Client: The target is Cupin 2 conserved barrel domain-containing protein.

Target sequence: MSPRPTTSRAQDEKTVRDWGFSHVFTWTDGPNAHYPPHAHSGLTTHLIRRGSMTITYPKDPNPTKETFGVGARIDVPAGKVHEVWMGDEGEFHINTGLQNTCHHLSN

Starting minibinder: NPIMKRFKTLSQLLQYLIHNPESDEELEEAIRVFRMVLREKGSELNDDQKDAIDRTIAFYQKELARRRAQ

Predicted complex (target, then binder):
């Protein structure tokens, strides 16, 4: 049986809104989903609800890969190129992808 | 059908979900595009992915209404 998130979807979305993000949604992937190098025009955050996310920043001088599990918050600055792999574990879809489309709210 | 050619992968779709429309015109266009995605590719999306699109449409509609009330 796959592990379940310890907090509800509604609680996690509220947490991300309380962090100052106004455009919040939940996203579920299958195992090993891959997001090639890309960037966003604004600050984005990801709160991991189930599974894991591996991220690298290929434009950094000595890029490394780091893997984050349930409960982790991963922020990506506006314009920062990153590449993402979702985990290969289990039978569950993973990840809550949450973004802030209104940067002015955090002032 | 050139708009639908840009969404051949979930990565492309998610990247569009995360983009930051600035003008009223960009918000309106994003709503139209997402409605087309649901119509044309909805059978290929899981329930969470469809819900993310629905929530995004609702978010953009709310933002347009807020701007027009000022």
């Amino acid at each position: 049986m796959s592990p379940r998130p310890t907090t509800s979807r509604a609680q996690d979305e509220k947490t991300v809104r309380d962090w100052g993000f106004s455009h919040v949604f939940t996203w579920t992937d299958g195992p090993n989903a891959h997001y090639p190098p890309h960037a966003h025009s604004g600050l984005t955050t990801h709160l991991i609800r189930r599974g894991s996310m591996t991220i690298t920043y290929p434009k950094d001088p000595n890029p490394t890969k780091e893997t984050f599990g349930v409960g982790a918050r991963i922020d990506v600055p506006a314009g920062k190129v990153h590449e993402v792999w979702m985990g290969d574990e289990g039978e569950f879809h993973i990840n809550t992808g949450l973004q802030n489309t209104c940067h002015h709210l955090s002032n | 059908n050139p708009i639908m050619k840009r969404f051949k992968t979930l990565s492309q779709l998610l990247q569009y979900l995360i983009h930051n429309p600035e003008s009223d015109e960009e918000l309106e266009e994003a709503i139209r595009v997402f409605r087309m995605v649901l119509r044309e590719k909805g059978s290929e999306l899981n329930d969470d992915q469809k819900d993310a699109i629905d929530r995004t449409i609702a978010f953009y509609q709310k933002e347009l209404a807020r701007r027009r009330a000022q």

Consultant: Every structure here is computed, and every effect on binding is a judgement from a model's view of the interface, not a measurement.

Client: The first candidate is D48K+F59M. Binder D48 forms a salt bridge with target R9 and a hydrogen bond to T28, while binder F59 rests against target S22 and H23. What happens?

Consultant: A large predicted loss. The binder shifts, with K48 against target T26 and M59 against target H23 and L98. Placing a positive charge near R9 probably hurts, though either swap could contribute.

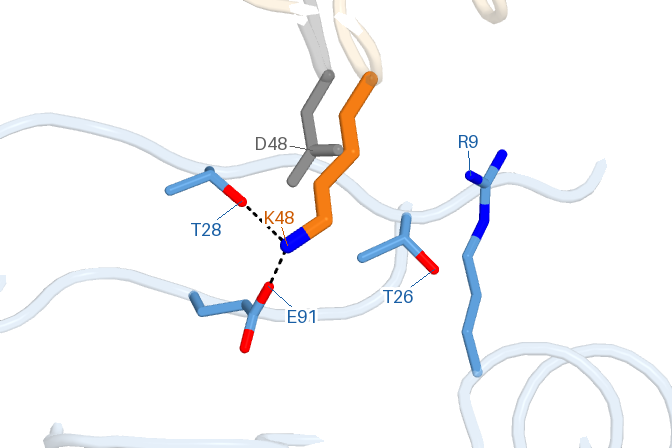
Binder swap D48K near target R9, T26 and T28, with the old side chain gray, the new one orange and target residues blue. Throughout, dashed lines are the polar contacts of just the one model drawn; only those that persist from model to model count as bonds in the text.

Client: What about S11H+F59Y? Binder S11 touches target Y35, and F59 meets target S22 and H23.

Consultant: It scores level with the start, which remains the incumbent. H11 also reaches target P36, and the Y59 hydroxyl hydrogen-bonds to target S22, but these additions bring no net benefit.

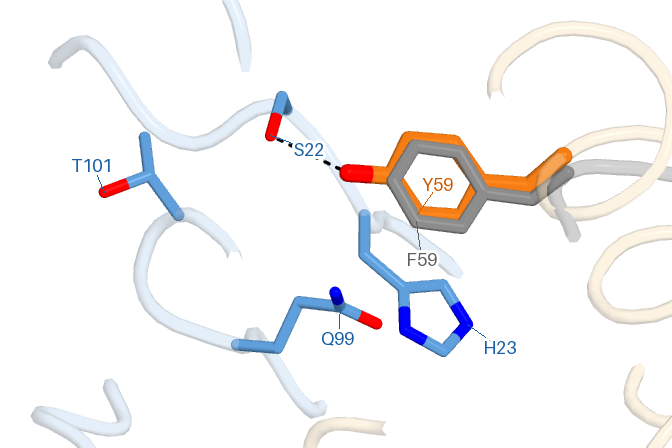
Binder swap F59Y beside target S22 and H23.

Client: And Q15Y+A52L? Binder Q15 lies against target H38, and A52 against target F25 and W27.

Consultant: It scores below the incumbent. Y15 spreads across target W27, Y35, H38 and H40, and L52 keeps alanine's partners. However, the binder moves and its L14 and L17 lose aromatic contacts, suggesting that the added bulk displaces existing packing.

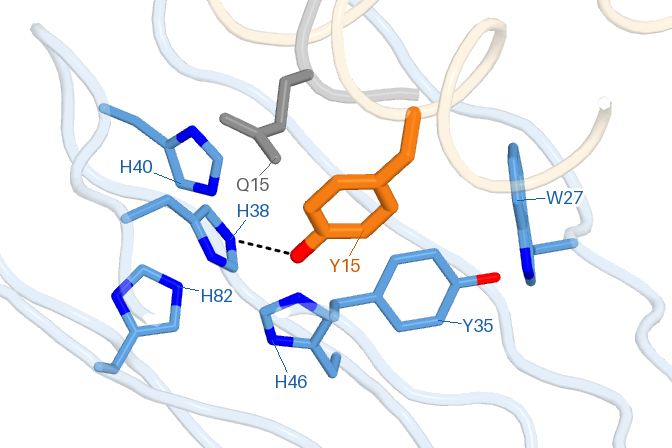
Binder swap Q15Y among target W27, Y35, H38 and H40.

Client: How does S11A+M36I do? Binder S11 meets target Y35, while M36, in helix 3, has no lasting target contact.

Consultant: A predicted gain, so both swaps carry forward. A11 still meets Y35, I36 stays off the interface, and binder Q15 gains a hydrogen bond to the target A39 backbone. Alanine may stabilize helix 2 and suit the neighboring ring, but isoleucine could also help the fold.

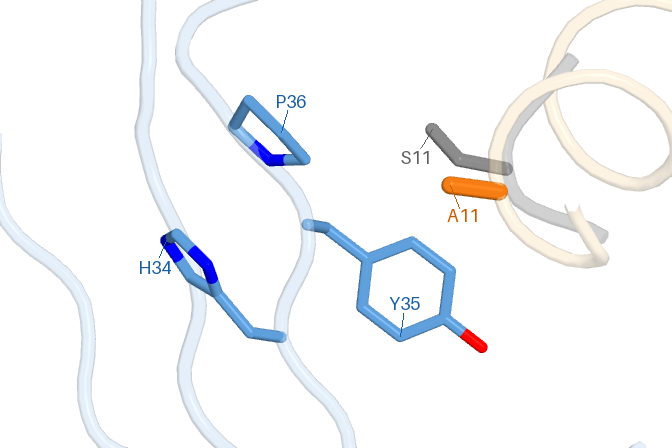
Binder swap S11A near target H34, Y35 and P36.

Client: S23T+F59Y changes a binder loop residue with no steady target partner, plus the ring against target S22 and H23. The result?

Consultant: This is a predicted loss. Y59 again hydrogen-bonds to target S22, and binder T23 finds no partner. The contacts don't explain the drop.

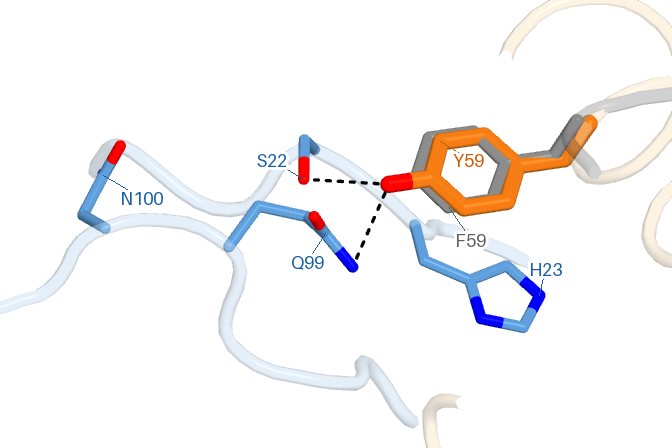
Binder swap F59Y with target S22, H23, Q99 and N100.

Client: What of Q15Y+F59N? Binder Q15 now engages target H38 and A39, and F59 still covers target S22 and H23.

Consultant: The candidate scores far below the incumbent. Y15 keeps target H38 but loses the backbone bond, and N59 only grazes target H23. Trading a broad ring for a small polar group probably adds to the cost.

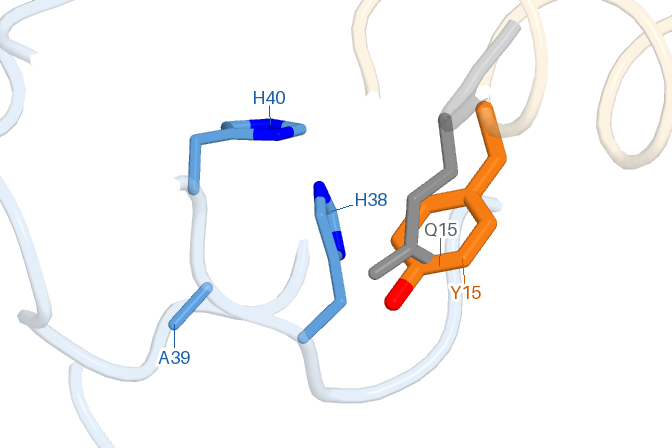
Binder swap Q15Y beside target H38, A39 and H40.

Client: And Q49L+R55F? Binder Q49 lies on target W27 and hydrogen-bonds to the T28 backbone. Binder R55 pairs with target E13, close to the positively charged R9 and R17.

Consultant: A predicted loss, with a shifted pose. L49 just brushes target W27, while F55 meets target H23 and V24. Any relief from charge repulsion apparently fails to repay the missing hydrogen bond and salt bridge.

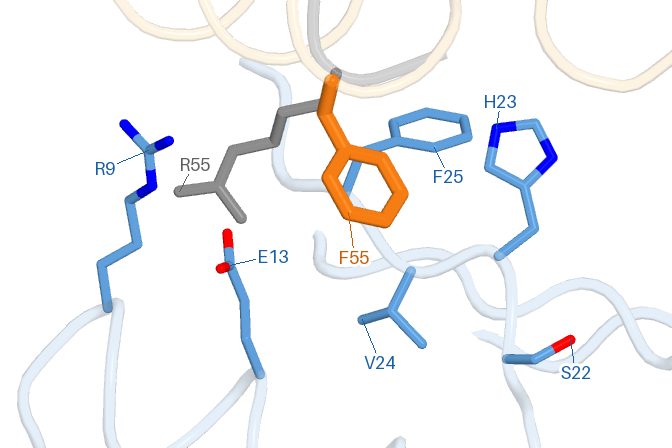
Binder swap R55F near target R9, E13, H23 and V24.

Client: D48L+D51I replaces both binder aspartates that pair with target R9. D48 also bonds to target T28. How does it fare?

Consultant: Essentially no predicted change, so the incumbent stays. L48 rests against target R9 and T28, and I51 has no steady partner. The binder resettles with its Q12 on target H34, Y35 and P36, which may offset the lost salt bridges.

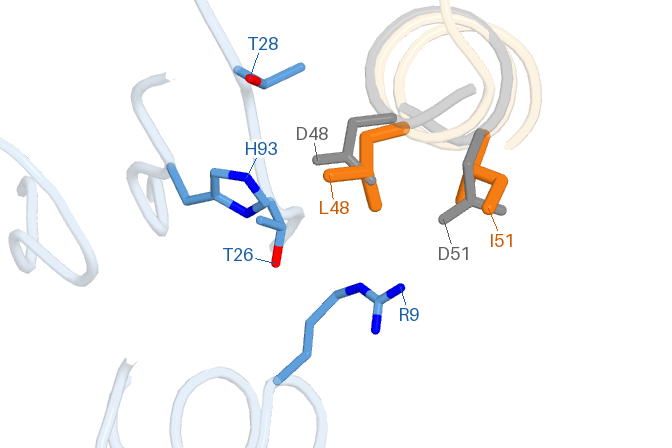
Binder swaps D48L+D51I near target R9 and T28.

Client: What about D48Y+D51G, at those same partners of target R9?

Consultant: That gives a large predicted loss. The binder cannot be placed reliably, so there are no new contacts to interpret. Glycine may loosen helix 4, and tyrosine may be too bulky.

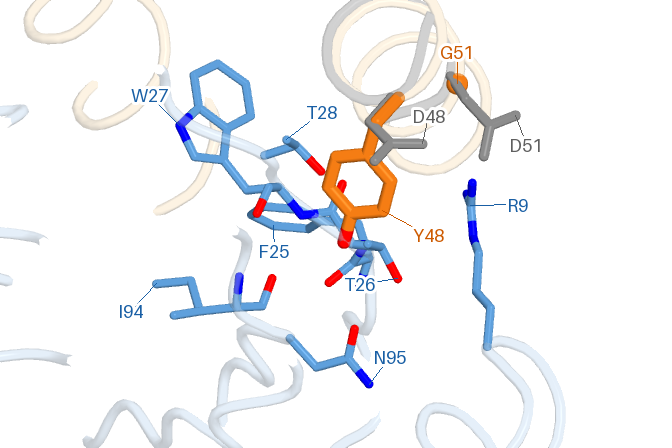
Binder swaps D48Y+D51G, overlaid on the incumbent's pose, near target R9, T26 and T28.

Client: And Q15E+Q49L? These binder glutamines touch target H38 and W27 and bond to the backbone of target A39 and T28, respectively.

Consultant: It scores far below the incumbent. E15 hydrogen-bonds to target H38 and H40, but L49 disengages and binder A52 loses target W27. Leucine cannot replace the amide's hydrogen bond, a plausible weakness in both candidates containing it.

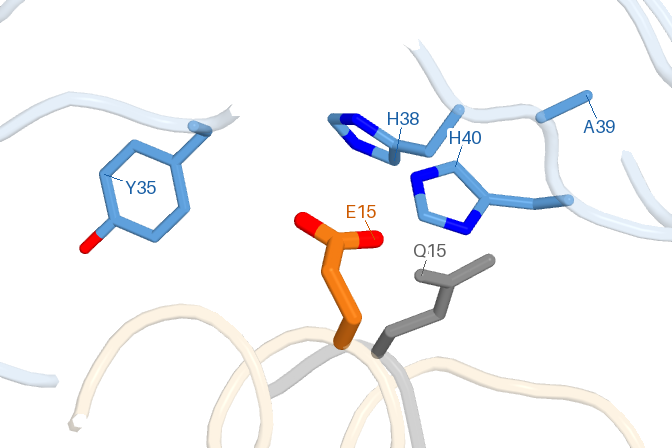
Binder swap Q15E near target H38, A39 and H40.

Client: Q15M+D48E alters the binder's contact with target H38 and A39, and its link to target R9 and T28. What follows?

Consultant: A predicted loss. M15 lies against target Y35 and H38. E48 still bonds to target T28 but lacks the salt bridge, and binder N46 loses its own bond to T28. Keeping the charge may not suffice when the reach changes.

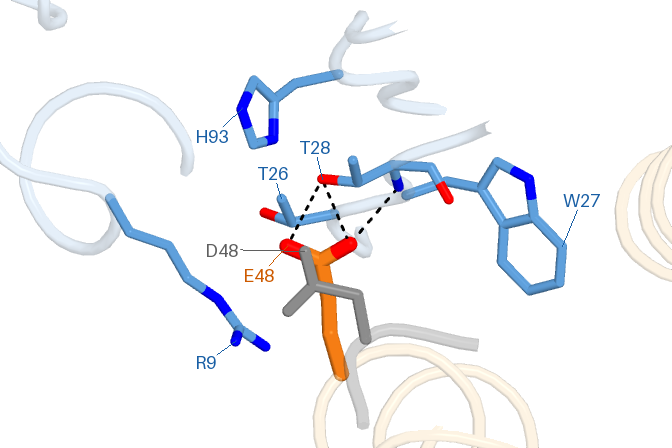
Binder swap D48E among target R9, T26, W27 and T28.

Client: How about L17A+Q49E? Binder L17 sits against target F25 and W27, and Q49 engages target W27 and T28.

Consultant: This one scores far below the incumbent, and its placement is too uncertain to read. Alanine removes hydrophobic surface and glutamate lacks glutamine's hydrogen-bond donor, so either could be responsible.

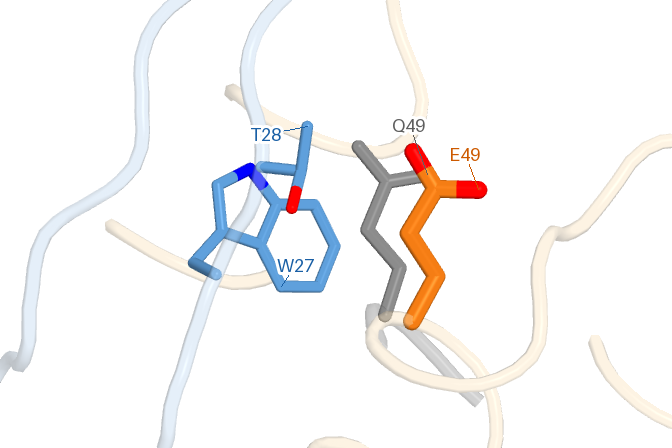
Binder swap Q49E beside target W27 and T28.

Client: And D24S+F59Y? Binder D24, in helix 3, has no regular target contact, while F59 lies on target S22 and H23.

Consultant: It scores above the incumbent and replaces it. Y59 bonds to target S22 and stays against H23. The pose shifts: binder Q12 gains target H34, Y35 and P36, while binder L14 leaves target F25 and Y35. F59Y brings no gain in its other pairings, so D24S or the combination may matter.

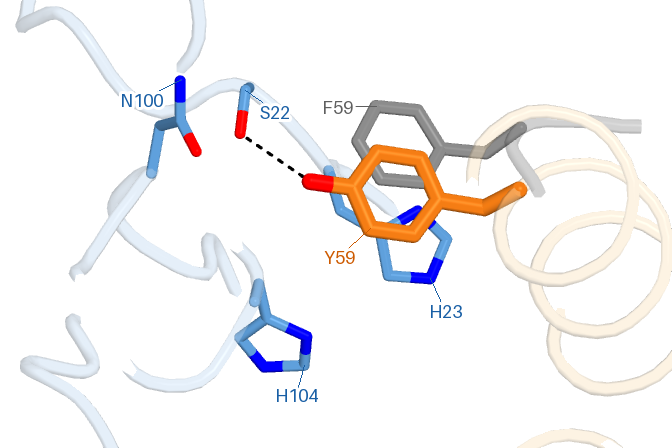
Binder swap F59Y with target S22, H23, N100 and H104.

Client: What does E63K+Q70V do? Binder E63 lightly brushes target L105 and S106, and the terminal Q70 grazes target S106 and N107.

Consultant: It brings a large predicted loss. Neither new residue holds a target contact, and the binder shifts, losing its Q12 interactions. The charge reversal might influence the pose, but such faint contacts hardly explain the size of the drop.

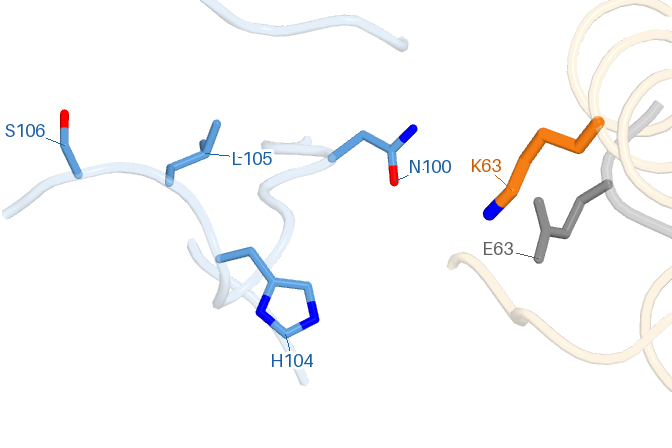
Binder swap E63K near target L105 and S106.

Client: And Q12E+Q15P? Binder Q12 bonds to the target H34 backbone and touches Y35 and P36. Binder Q15 now lies on target W27 and Y35.

Consultant: The pair scores far below the incumbent. E12 disengages, P15 meets target Y35 and H38, and binder H19 loses contacts with target H40 and S41. Proline probably distorts helix 2, though its effect isn't isolated.

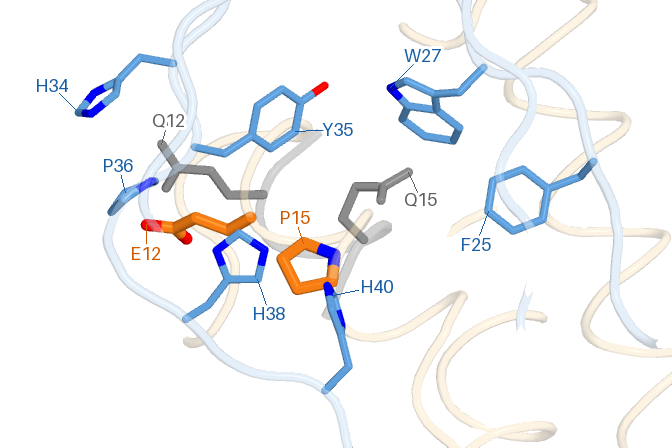
Binder swaps Q12E+Q15P near target W27, H34, Y35, P36 and H38.

Client: What about A11F+E22V? Binder A11 touches target Y35, and E22, in a binder loop, touches target S41.

Consultant: A predicted loss. F11 only skims target W27, and V22 skims target S41 and H103. Binder Q12 and Q15 lose contacts too, as though the larger ring keeps helix 2 from settling.

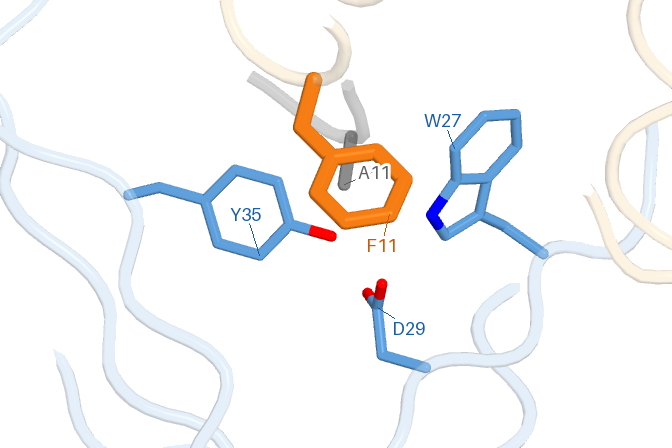
Binder swap A11F near target W27, D29 and Y35.

Client: A11Y+L14R changes the binder residues against target Y35 and W27, respectively. Where does it land?

Consultant: It scores far below the incumbent. Y11 reaches target Y35 and P36, and R14 lies along target W27 and Y35, but the binder moves and its Q12 contacts disappear. Extra bulk and a charge in this aromatic patch are likely causes.

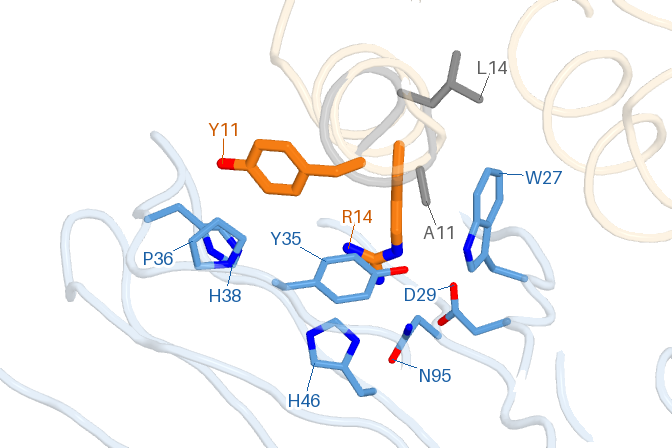
Binder swaps A11Y+L14R among target W27, Y35 and P36.

Client: And I18L+Q49W? Binder I18 covers target F25 and W27, and Q49 meets target W27 and the T28 backbone.

Consultant: The predicted loss is large. W49 preserves both of glutamine's interactions, but L18 keeps only target F25, and binder L14 also loses target W27. The altered shapes may disturb the fit around that ring.

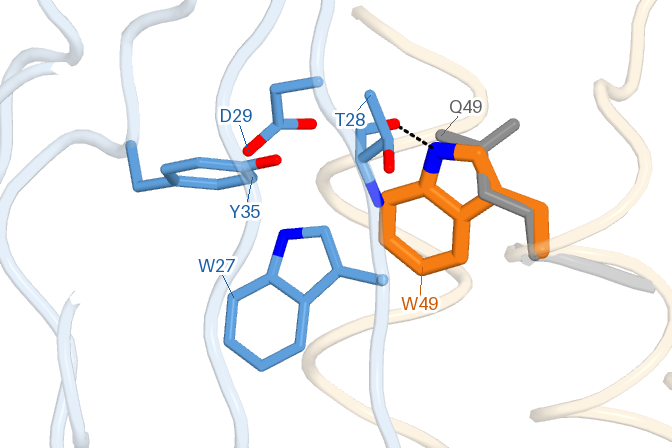
Binder swap Q49W beside target W27 and T28.

Client: How about E22S+E63Y? Binder E22 rests on target S41, and E63 grazes target L105 and S106.

Consultant: It scores about even, and the incumbent stays. Binder S22 loses its target contact while Y63 gains target H104, so the effects may cancel.

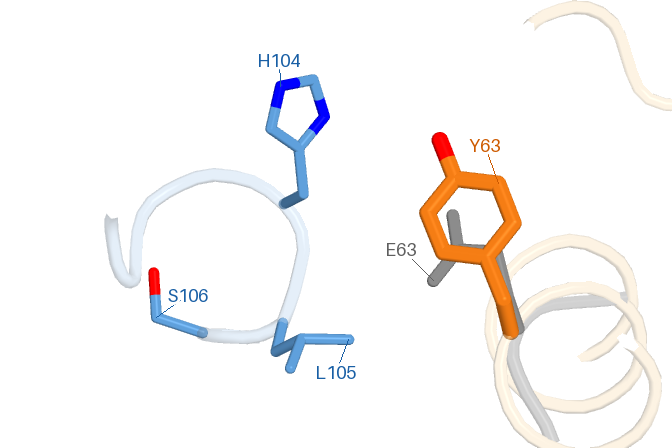
Binder swap E63Y near target H104, L105 and S106.

Client: Which design comes out best overall?

Consultant: The one carrying S11A+D24S+M36I+F59Y. It scores far above the start, and its interface is predicted with confidence.

Its sequence: NPIMKRFKTLAQLLQYLIHNPESSEELEEAIRVFRIVLREKGSELNDDQKDAIDRTIAYYQKELARRRAQ

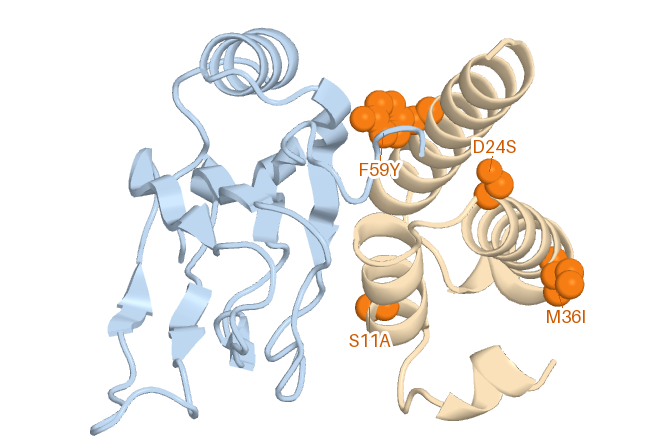
The whole final complex, with the target pale blue, the binder pale orange and side chains that differ from the start as orange spheres.

Client: So what does this target want from a binder?

Consultant: The predictions favor two helices fitted around target F25, W27 and Y35. On the binder, that means small A11 and A52, aliphatic L14 and I18, and glutamines at 12 and 15, with Q12 bonding to the target H34 backbone. Binder H19 and N20 extend the interface to the target loop from A39 to S41.

Polar contacts dominate around helix 4. Binder N46 and Q49 bond to the target T28 backbone, D48 and D51 pair with target R9, and R55 pairs with target E13. Binder T56 bonds to target H23, which also appears to prefer an aromatic ring at binder position 59. The aspartates aren't indispensable, since a leucine and isoleucine pair scores about the same.

The predictions disfavor phenylalanine or tyrosine at binder position 11, replacing Q15 or Q49, positive charges at 14, 48 or 63, and proline or glycine in the contacting helices. Because the swaps come in pairs, each of these is an inference. Throughout, a new contact counts for little if the surrounding fit suffers.